The target is a histone deacetylase from Actinomycetota, possibly a single domain of it, and the binder is a 64-residue minibinder.

Target sequence: MSHELVWYVAYGSNLAADRMLAYLVGGGGDRPWGHHRGAADPTPPRDDRRVVVPHPVFFGGHSRRWGGGCCFCPAEPPPDGALPVVGRAWLMTRGQLSDVVAQENGAETSAVALPDPLPGPGEAVHVLDGWIDLLLGMDPADGHPSVTLGSTNPPPPGPPSPTYRAVLATGMAEMGLTPDEAETHLVDLDRR

Starting binder: MRRRRISADDFLKFLREMAKKGIVDSEVVKAYRRWPERFGLSEESLSRLRERYSEYFGVVFELE

The two are predicted to dock like this:
């Protein structure tokens, strides 16, 4: 069960590989994102792929870690005509996902129980207290479930710091987006 | 906890042996190899990964 593979979909700073890895291996105290505990199994994700996040992601609130707004994912579908939200799915074990989720909102690494089965497309399950509180189901891929983290009550819109924007841009470049494509996406998130 | 003097190359051989014994799945070996090559991970991240695998396997790696 804890070894089952799942696509964890990121749309914020976890678009960048080195940032995502901090949730697994820990450390990073001299990086913009600060220190993370890591996961019990520190194995890097087995694979990654670009995906569309089917929710109206935006920059909101004010994060002490980042010095500005960061990405939040409401549970509702995007409005008609909305531009697609860039996401990056990371293939990891269910146990690794639990440890990643546990590092949101300051929870203990092994404290979060994920639902069994994981939510399917259009479903949402409450998994944490705090700003990030939902596990949202997405379309499966390659025979594995896909999920992302979301918010029941996201904070109001707030602009991201240049540091936060730069980490997202790094992740988008790694996925093969051009600088113009990345900037268009970041401007779109910031307009909400 | 067993002590071993091990290079970075010997760490990969160790992971392969653990996969042959069924202690880790074979995708662990591929993931460890793939990430540095694909994403150009920092030396800090690579060093941390080696340290975490030492803890995970209960084996102390001594870097050369």
């Amino acid at each position: 069960m804890s070894h089952e593979l799942v696509w964890y979909v990121a749309y914020g700073s976890n678009l960048a590989a080195d940032r995502m890895l901090a949730y697994l291996v820990g450390g990073g105290g001299d990086r913009p994102w600060g220190h993370h505990r890591g996961a019990a199994d520190p194995t890097p994700p087995r694979d990654d792929r670009r995906v569309v996040v089917p929710h109206p992601v935006f920059f909101g609130g004010h994060s002490r870690r980042w010095g500005g707004g960061c990405c939040f994912c409401p549970a509702e579908p995007p409005p008609d005509g909305a531009l697609p939200v860039v996401g990056r799915a990371w293939l990891m074990t269910r146990g690794q996902l639990s440890d990643v989720v546990a590092q949101e909102n300051g929870a203990e690494t092994s404290a979060v129980a994920l639902p069994d089965p994981l939510p399917g497309p259009g479903e949402a399950v409450h998994v944490l207290d705090g700003w990030i509180d939902l596990l949202l189901g997405m379309d499966p891929a390659d025979g594995h479930p896909s999920v992302t983290l979301g918010s029941t009550n996201p904070p109001p819109p707030g602009p991201p710091s240049p540091t936060y924007r730069a980490v997202l841009a790094t992740g988008m470049a790694e996925m093969g987006l051009t600088p113009d494509e990345a900037e268009t996406h970041l401007v779109d998130l910031d307009r909400r | 906890m067993r002590r071993r003097r091990i290079s970075a190359d010997d760490f990969l051989k160790f992971l392969r042996e653990m996969a042959k014994k069924g202690i880790v799945d074979s995708e662990v070996v591929k993931a460890y190899r793939r990430w540095p090559e694909r994403f150009g991970l920092s030396e800090e991240s690579l060093s941390r990964l080696r340290e975490r695998y030492s803890e995970y396997f209960g084996v102390v790696f001594e870097l050369e």

The target's site combines a nonpolar patch (A17, L21, V25, W90), a proline-rich loop (P42, T43, P44, P45) and acidic residues such as D18 and D48. Every structure and outcome here comes from computational prediction, with nothing measured in the laboratory. Each round mutates the parent, meaning the best binder so far.

What does Y56I do to the binder's third helix, where the tyrosine rests on target P42?

The variant scores above the starting design and becomes the parent. Isoleucine lies against the same proline, so a smaller aliphatic side chain seems sufficient, though the contacts do not explain the gain.

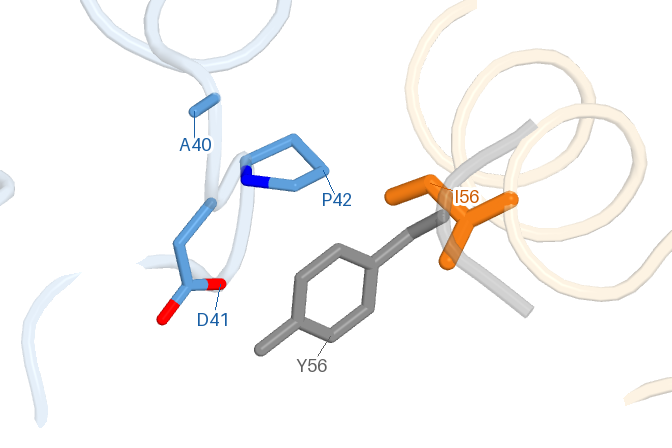
Y56I beside target D41 and P42, with the old side chain gray, the new one orange and target residues blue. These views use one predicted model apiece and draw its polar contacts as dashes; the discussion ignores those that don't recur across predictions.

How does V28F+A31R+L49Y fare? On the binder's second helix, V28 and A31 graze the target's proline-rich loop, while binder L49 sits against target V25, P42 and P44.

It comes out far behind in the prediction, with no reliable placement on the target. Three larger side chains may crowd the loop, but none can be blamed individually.

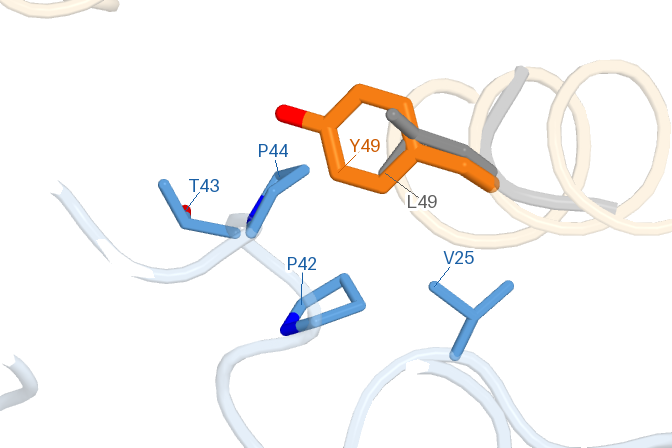
L49Y with target V25, P42, T43 and P44.

What happens with A31S+R34K+R52N? Binder A31 skims the loop, and binder R34 bonds to target D47 and the R46 backbone. Binder R52 lies on target V25 and P42, hydrogen-bonding to the L24 and A39 backbones.

The variant scores far below the parent, and its pose is uncertain. Shortening both arginines might put their partners out of reach.

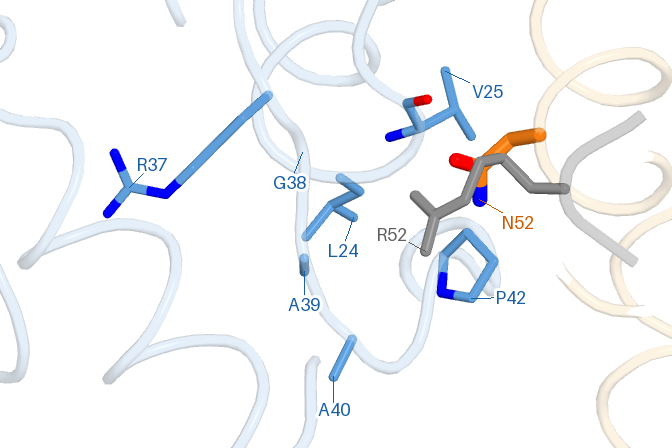
R52N with target L24, V25, A39 and P42.

What about Y32H+W35F+R38K, all on the second helix? Binder Y32 has no lasting contact, and binder R38 pairs with target D47 and D48. Binder W35 sits among target A17, L21, P44, P45 and W90, hydrogen-bonding to the P45 backbone.

This combination comes out far ahead in the prediction and is carried forward. Histidine reaches target T43 and P44, phenylalanine keeps the nonpolar contacts except W90, and lysine retains the D48 salt bridge. Binder L41 leaves target D18. Better packing around the loop may outweigh the lost bonds, although the mutations share the credit.

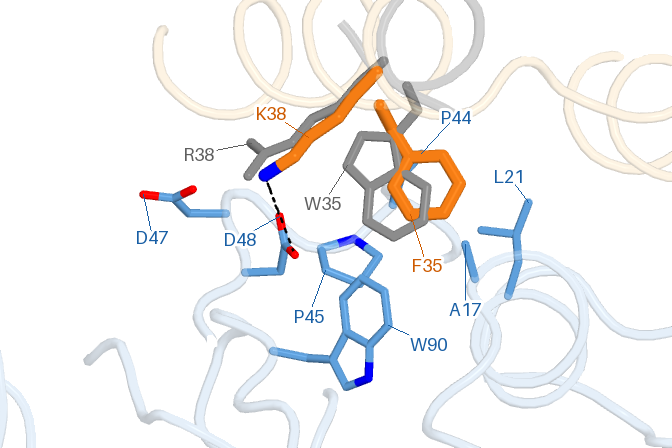
W35F and R38K with target A17, L21, P44, P45, D47 and D48.

Where does F35M+R52F lead? Binder F35 nestles among target A17, L21, P44 and P45, and binder R52 grips the L24 and A39 backbones.

It scores far below the parent, without a dependable pose. Flexible methionine may fill the hollow less well than a ring, and phenylalanine's side chain cannot hydrogen-bond, but the two effects cannot be separated.

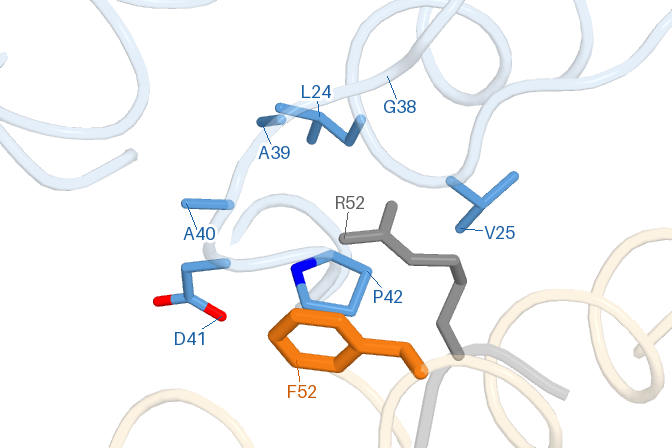
R52F laid onto the parent's pose, near target L24, V25, A39 and P42.

What follows from R48Y, given that this third-helix arginine lies along target V25 and G26 and hydrogen-bonds to the V25 backbone?

The prediction puts it far behind. Tyrosine keeps only the packing on V25, and binder R52 loses its bond to target L24. Arginine's long reach and hydrogen-bond donors probably suit this stretch of backbone better than a rigid ring.

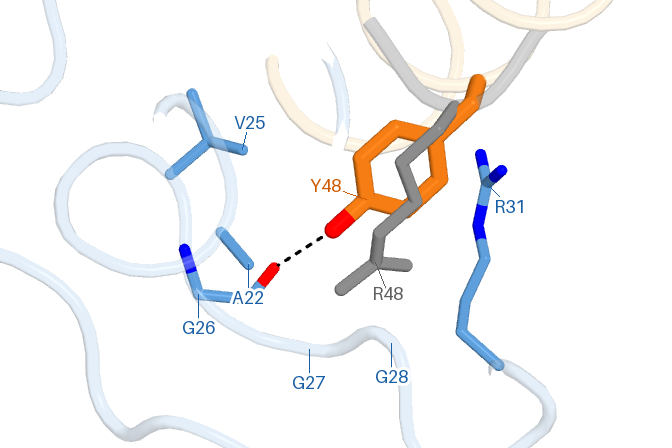
R48Y near target V25, G26 and G27, with the old binder laid onto the new pose.

How does the second helix take F39L, where the ring touches target A17, D48, R88 and W90?

The variant scores far below the parent. Leucine reaches only A17 and W90. Binder L41 picks up target A17, but binder F35 loses it and binder V28 leaves target T43. A broad aromatic face seems to help seat the whole helix.

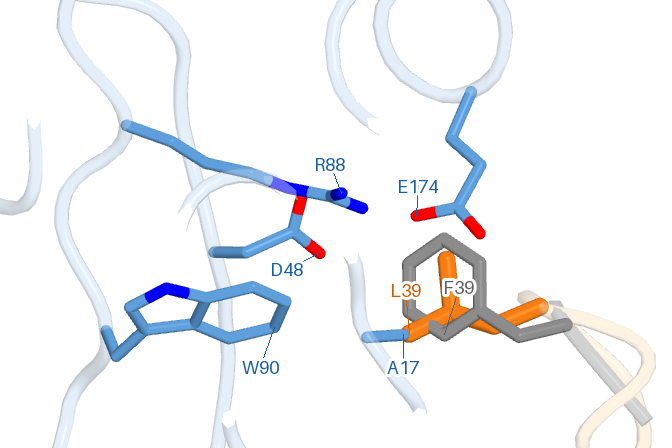
F39L with target A17, D48, R88 and W90.

What comes of V28H+L41K+S42R? Binder V28 rests on target T43. In the binder's connecting loop, L41 brushes target L21 and S42 hydrogen-bonds to target D18.

The result is far behind in the prediction, with no trustworthy pose. Despite the acidic residue nearby, long charged side chains may fit this loop poorly, though the histidine could also be responsible.

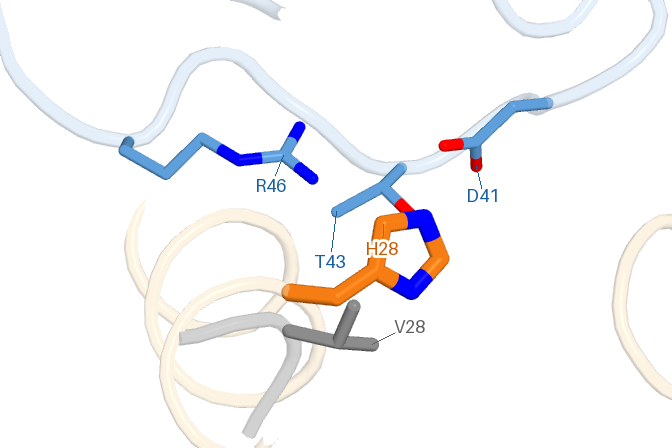
V28H laid onto the parent's pose, near target D41, T43 and R46.

And L49W+R52V? Both binder residues lie on target V25 and P42, and the arginine also bonds to the L24 and A39 backbones.

It scores about level with the parent, which stays. Tryptophan covers target V25 and P44, while valine touches P42. The arginine's hydrogen bonds are therefore dispensable in this pairing, perhaps because the larger neighbor compensates.

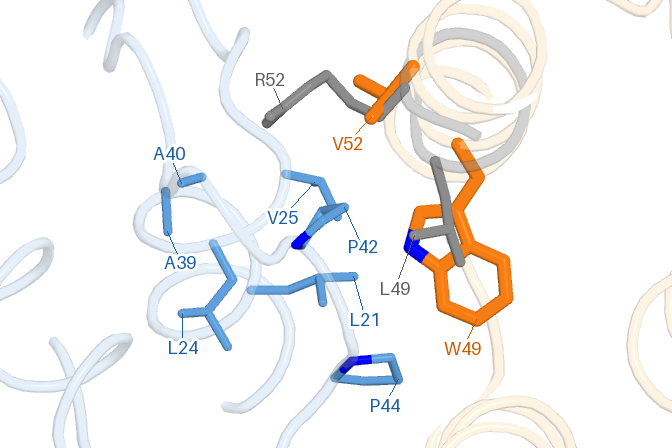
R52V and L49W with target L24, V25, A39, P42 and P44.

What is the effect of E27N+F35L+E44V? Binder E27 makes no steady contact, binder F35 fills the hollow by target A17 and L21, and binder E44 sits near the like-charged target D30.

The variant scores far below the parent and cannot be placed with confidence. Any relief from charge repulsion is not enough. Losing the ring at 35 is a plausible cause, as with methionine, but neither replacement is tested alone.

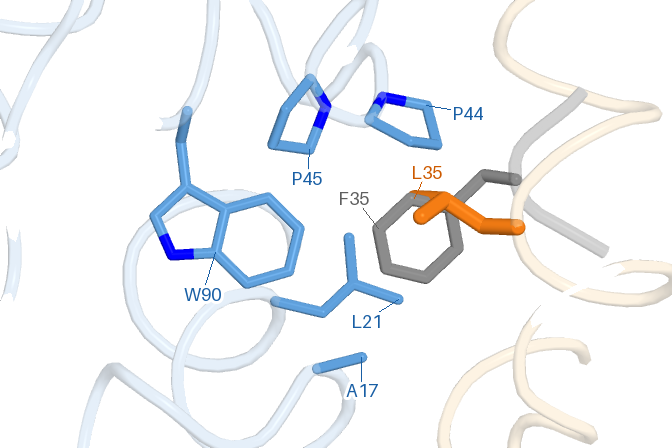
F35L with target A17, L21, P44, P45 and W90.

What if F35Y adds just a hydroxyl to the ring that touches target A17, L21, P44 and P45?

It comes out far behind in the prediction. Tyrosine keeps P44 and P45 and meets W90, but leaves A17 and L21, while binder L41 gains target D18. The larger tryptophan reaches both A17 and L21 in the starting design, so the likely trouble is a polar tip in a nonpolar hollow, more than bulk.

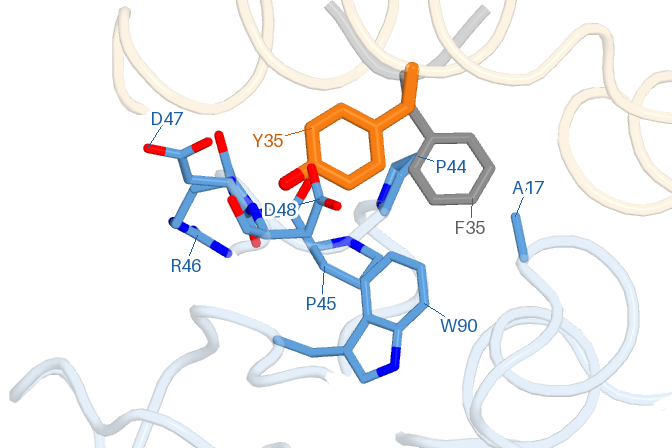
F35Y with target A17, P44, P45 and W90.

How does S42P+Y53W compare? Binder S42 hydrogen-bonds to target D18, and binder Y53 lies on target P42 while bonding to T43.

The pair scores above the parent and takes its place. Both hydrogen bonds go, leaving the new proline against target D18 and tryptophan against target P42. Proline may stiffen the binder's loop, and tryptophan offers a wider face to the target's proline; either could supply the gain.

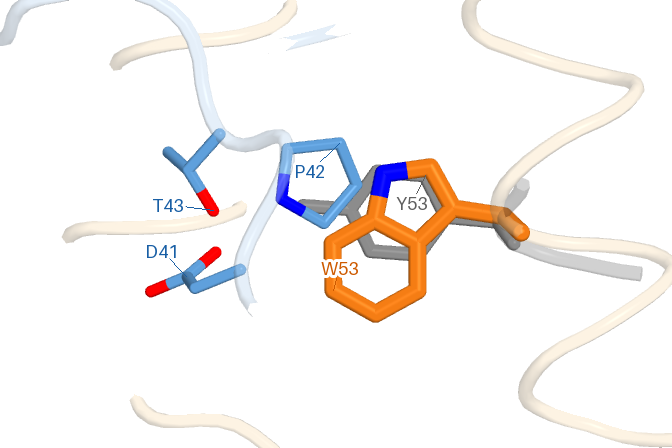
Y53W with target D41, P42 and T43.

What does H32R+F39E+P42A bring? Binder H32 touches target T43 and P44, binder F39 spans target A17, R88, W90 and E174, and binder P42 meets target D18.

The prediction leaves it far behind, with no credible pose. Glutamate puts a charge on a partly nonpolar surface near target acids. That would fit the cost of losing this ring to leucine, though the other mutations may contribute.

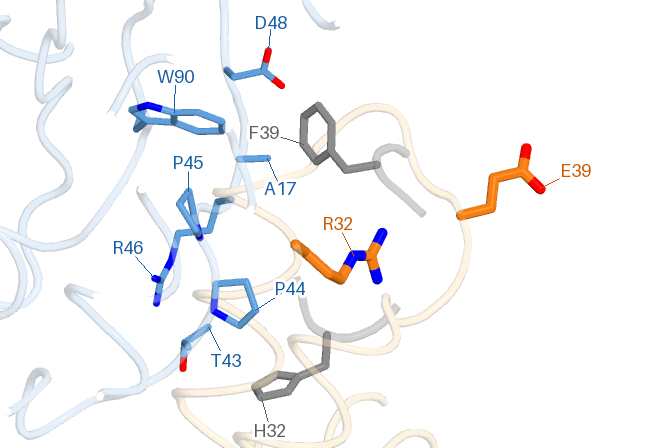
F39E and H32R laid onto the parent's pose, near target A17, T43, P44 and W90.

How about D9E+L41M+S45T? Binder D9, on the first helix, has no stable contact, while binder L41 leans on target D18 and binder S45 hydrogen-bonds to it.

The variant scores roughly even with the parent and is not kept. Glutamate stays out of contact, methionine shifts to target L21, and threonine only grazes D18 and its surroundings. Binder F39 gains target D48 and binder R48 gains target G27, while binder R52 leaves target V25. These small exchanges appear to cancel.

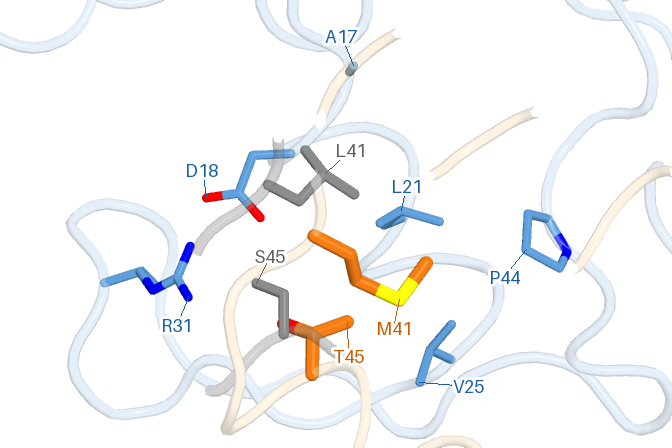
S45T and L41M with target D18, L21, V25 and R31.

What results from K38G+P42R+I56A? Binder K38 forms a salt bridge with target D48, binder P42 rests on target D18, and binder I56 touches target P42.

It scores far below the parent. Glycine loses the salt bridge and may loosen the helix, while alanine still touches target P42. Arginine pairs with target D30 but also presses against the positive R31. Binder R34 gains salt bridges to target D47 and D48, yet binder L49 loses target P42 and binder R52 its bond to target L24. The new charge pairs apparently cannot offset the combined losses.

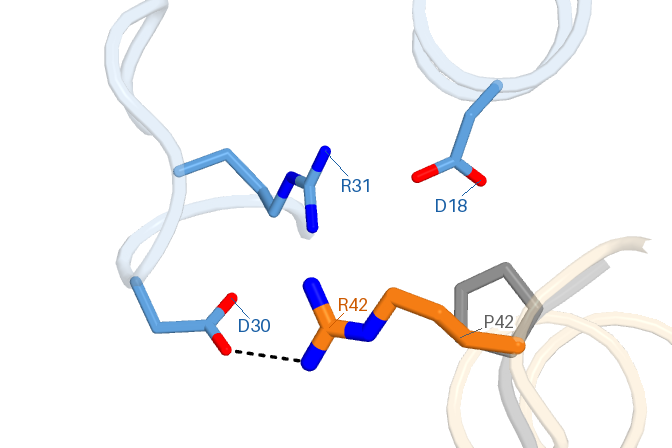
P42R with target D18, D30 and R31.

The best design overall carries Y56I, Y32H+W35F+R38K and S42P+Y53W. It scores far above the start, with a confidently predicted interface.

Final binder: MRRRRISADDFLKFLREMAKKGIVDSEVVKAHRRFPEKFGLPEESLSRLRERWSEIFGVVFELE

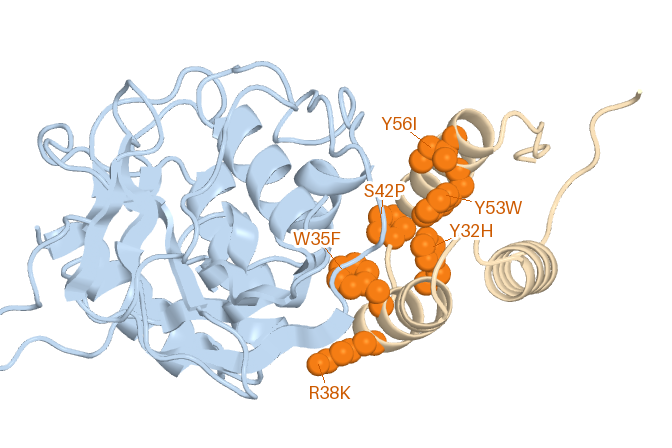
The final complex, with the target pale blue, the binder pale orange and side chains that differ from the start as orange spheres.

On this target, the predictions favor phenylalanine at binder position 35, among target A17, L21, P44 and P45, and at 39, against target R88 and W90. They also favor arginine at binder 48, along target V25 and G26. Single mutations support these choices most directly, along with isoleucine over tyrosine at 56.

Binder L49, R52, W53 and I56 surround target P42, and this area tolerates some nonpolar repacking. Binder H32 on the target's loop, K38 opposite target D48, and proline at binder 42 also feature in the favored design, though each arrives with other mutations.

The predictions argue against a hydroxyl on the ring at binder 35, leucine at 39 and tyrosine at 48. More tentatively, they disfavor nonaromatic residues at 35, an acid at 39 and arginine at 42. Throughout, close nonpolar packing appears to matter more than additional hydrogen bonds or salt bridges.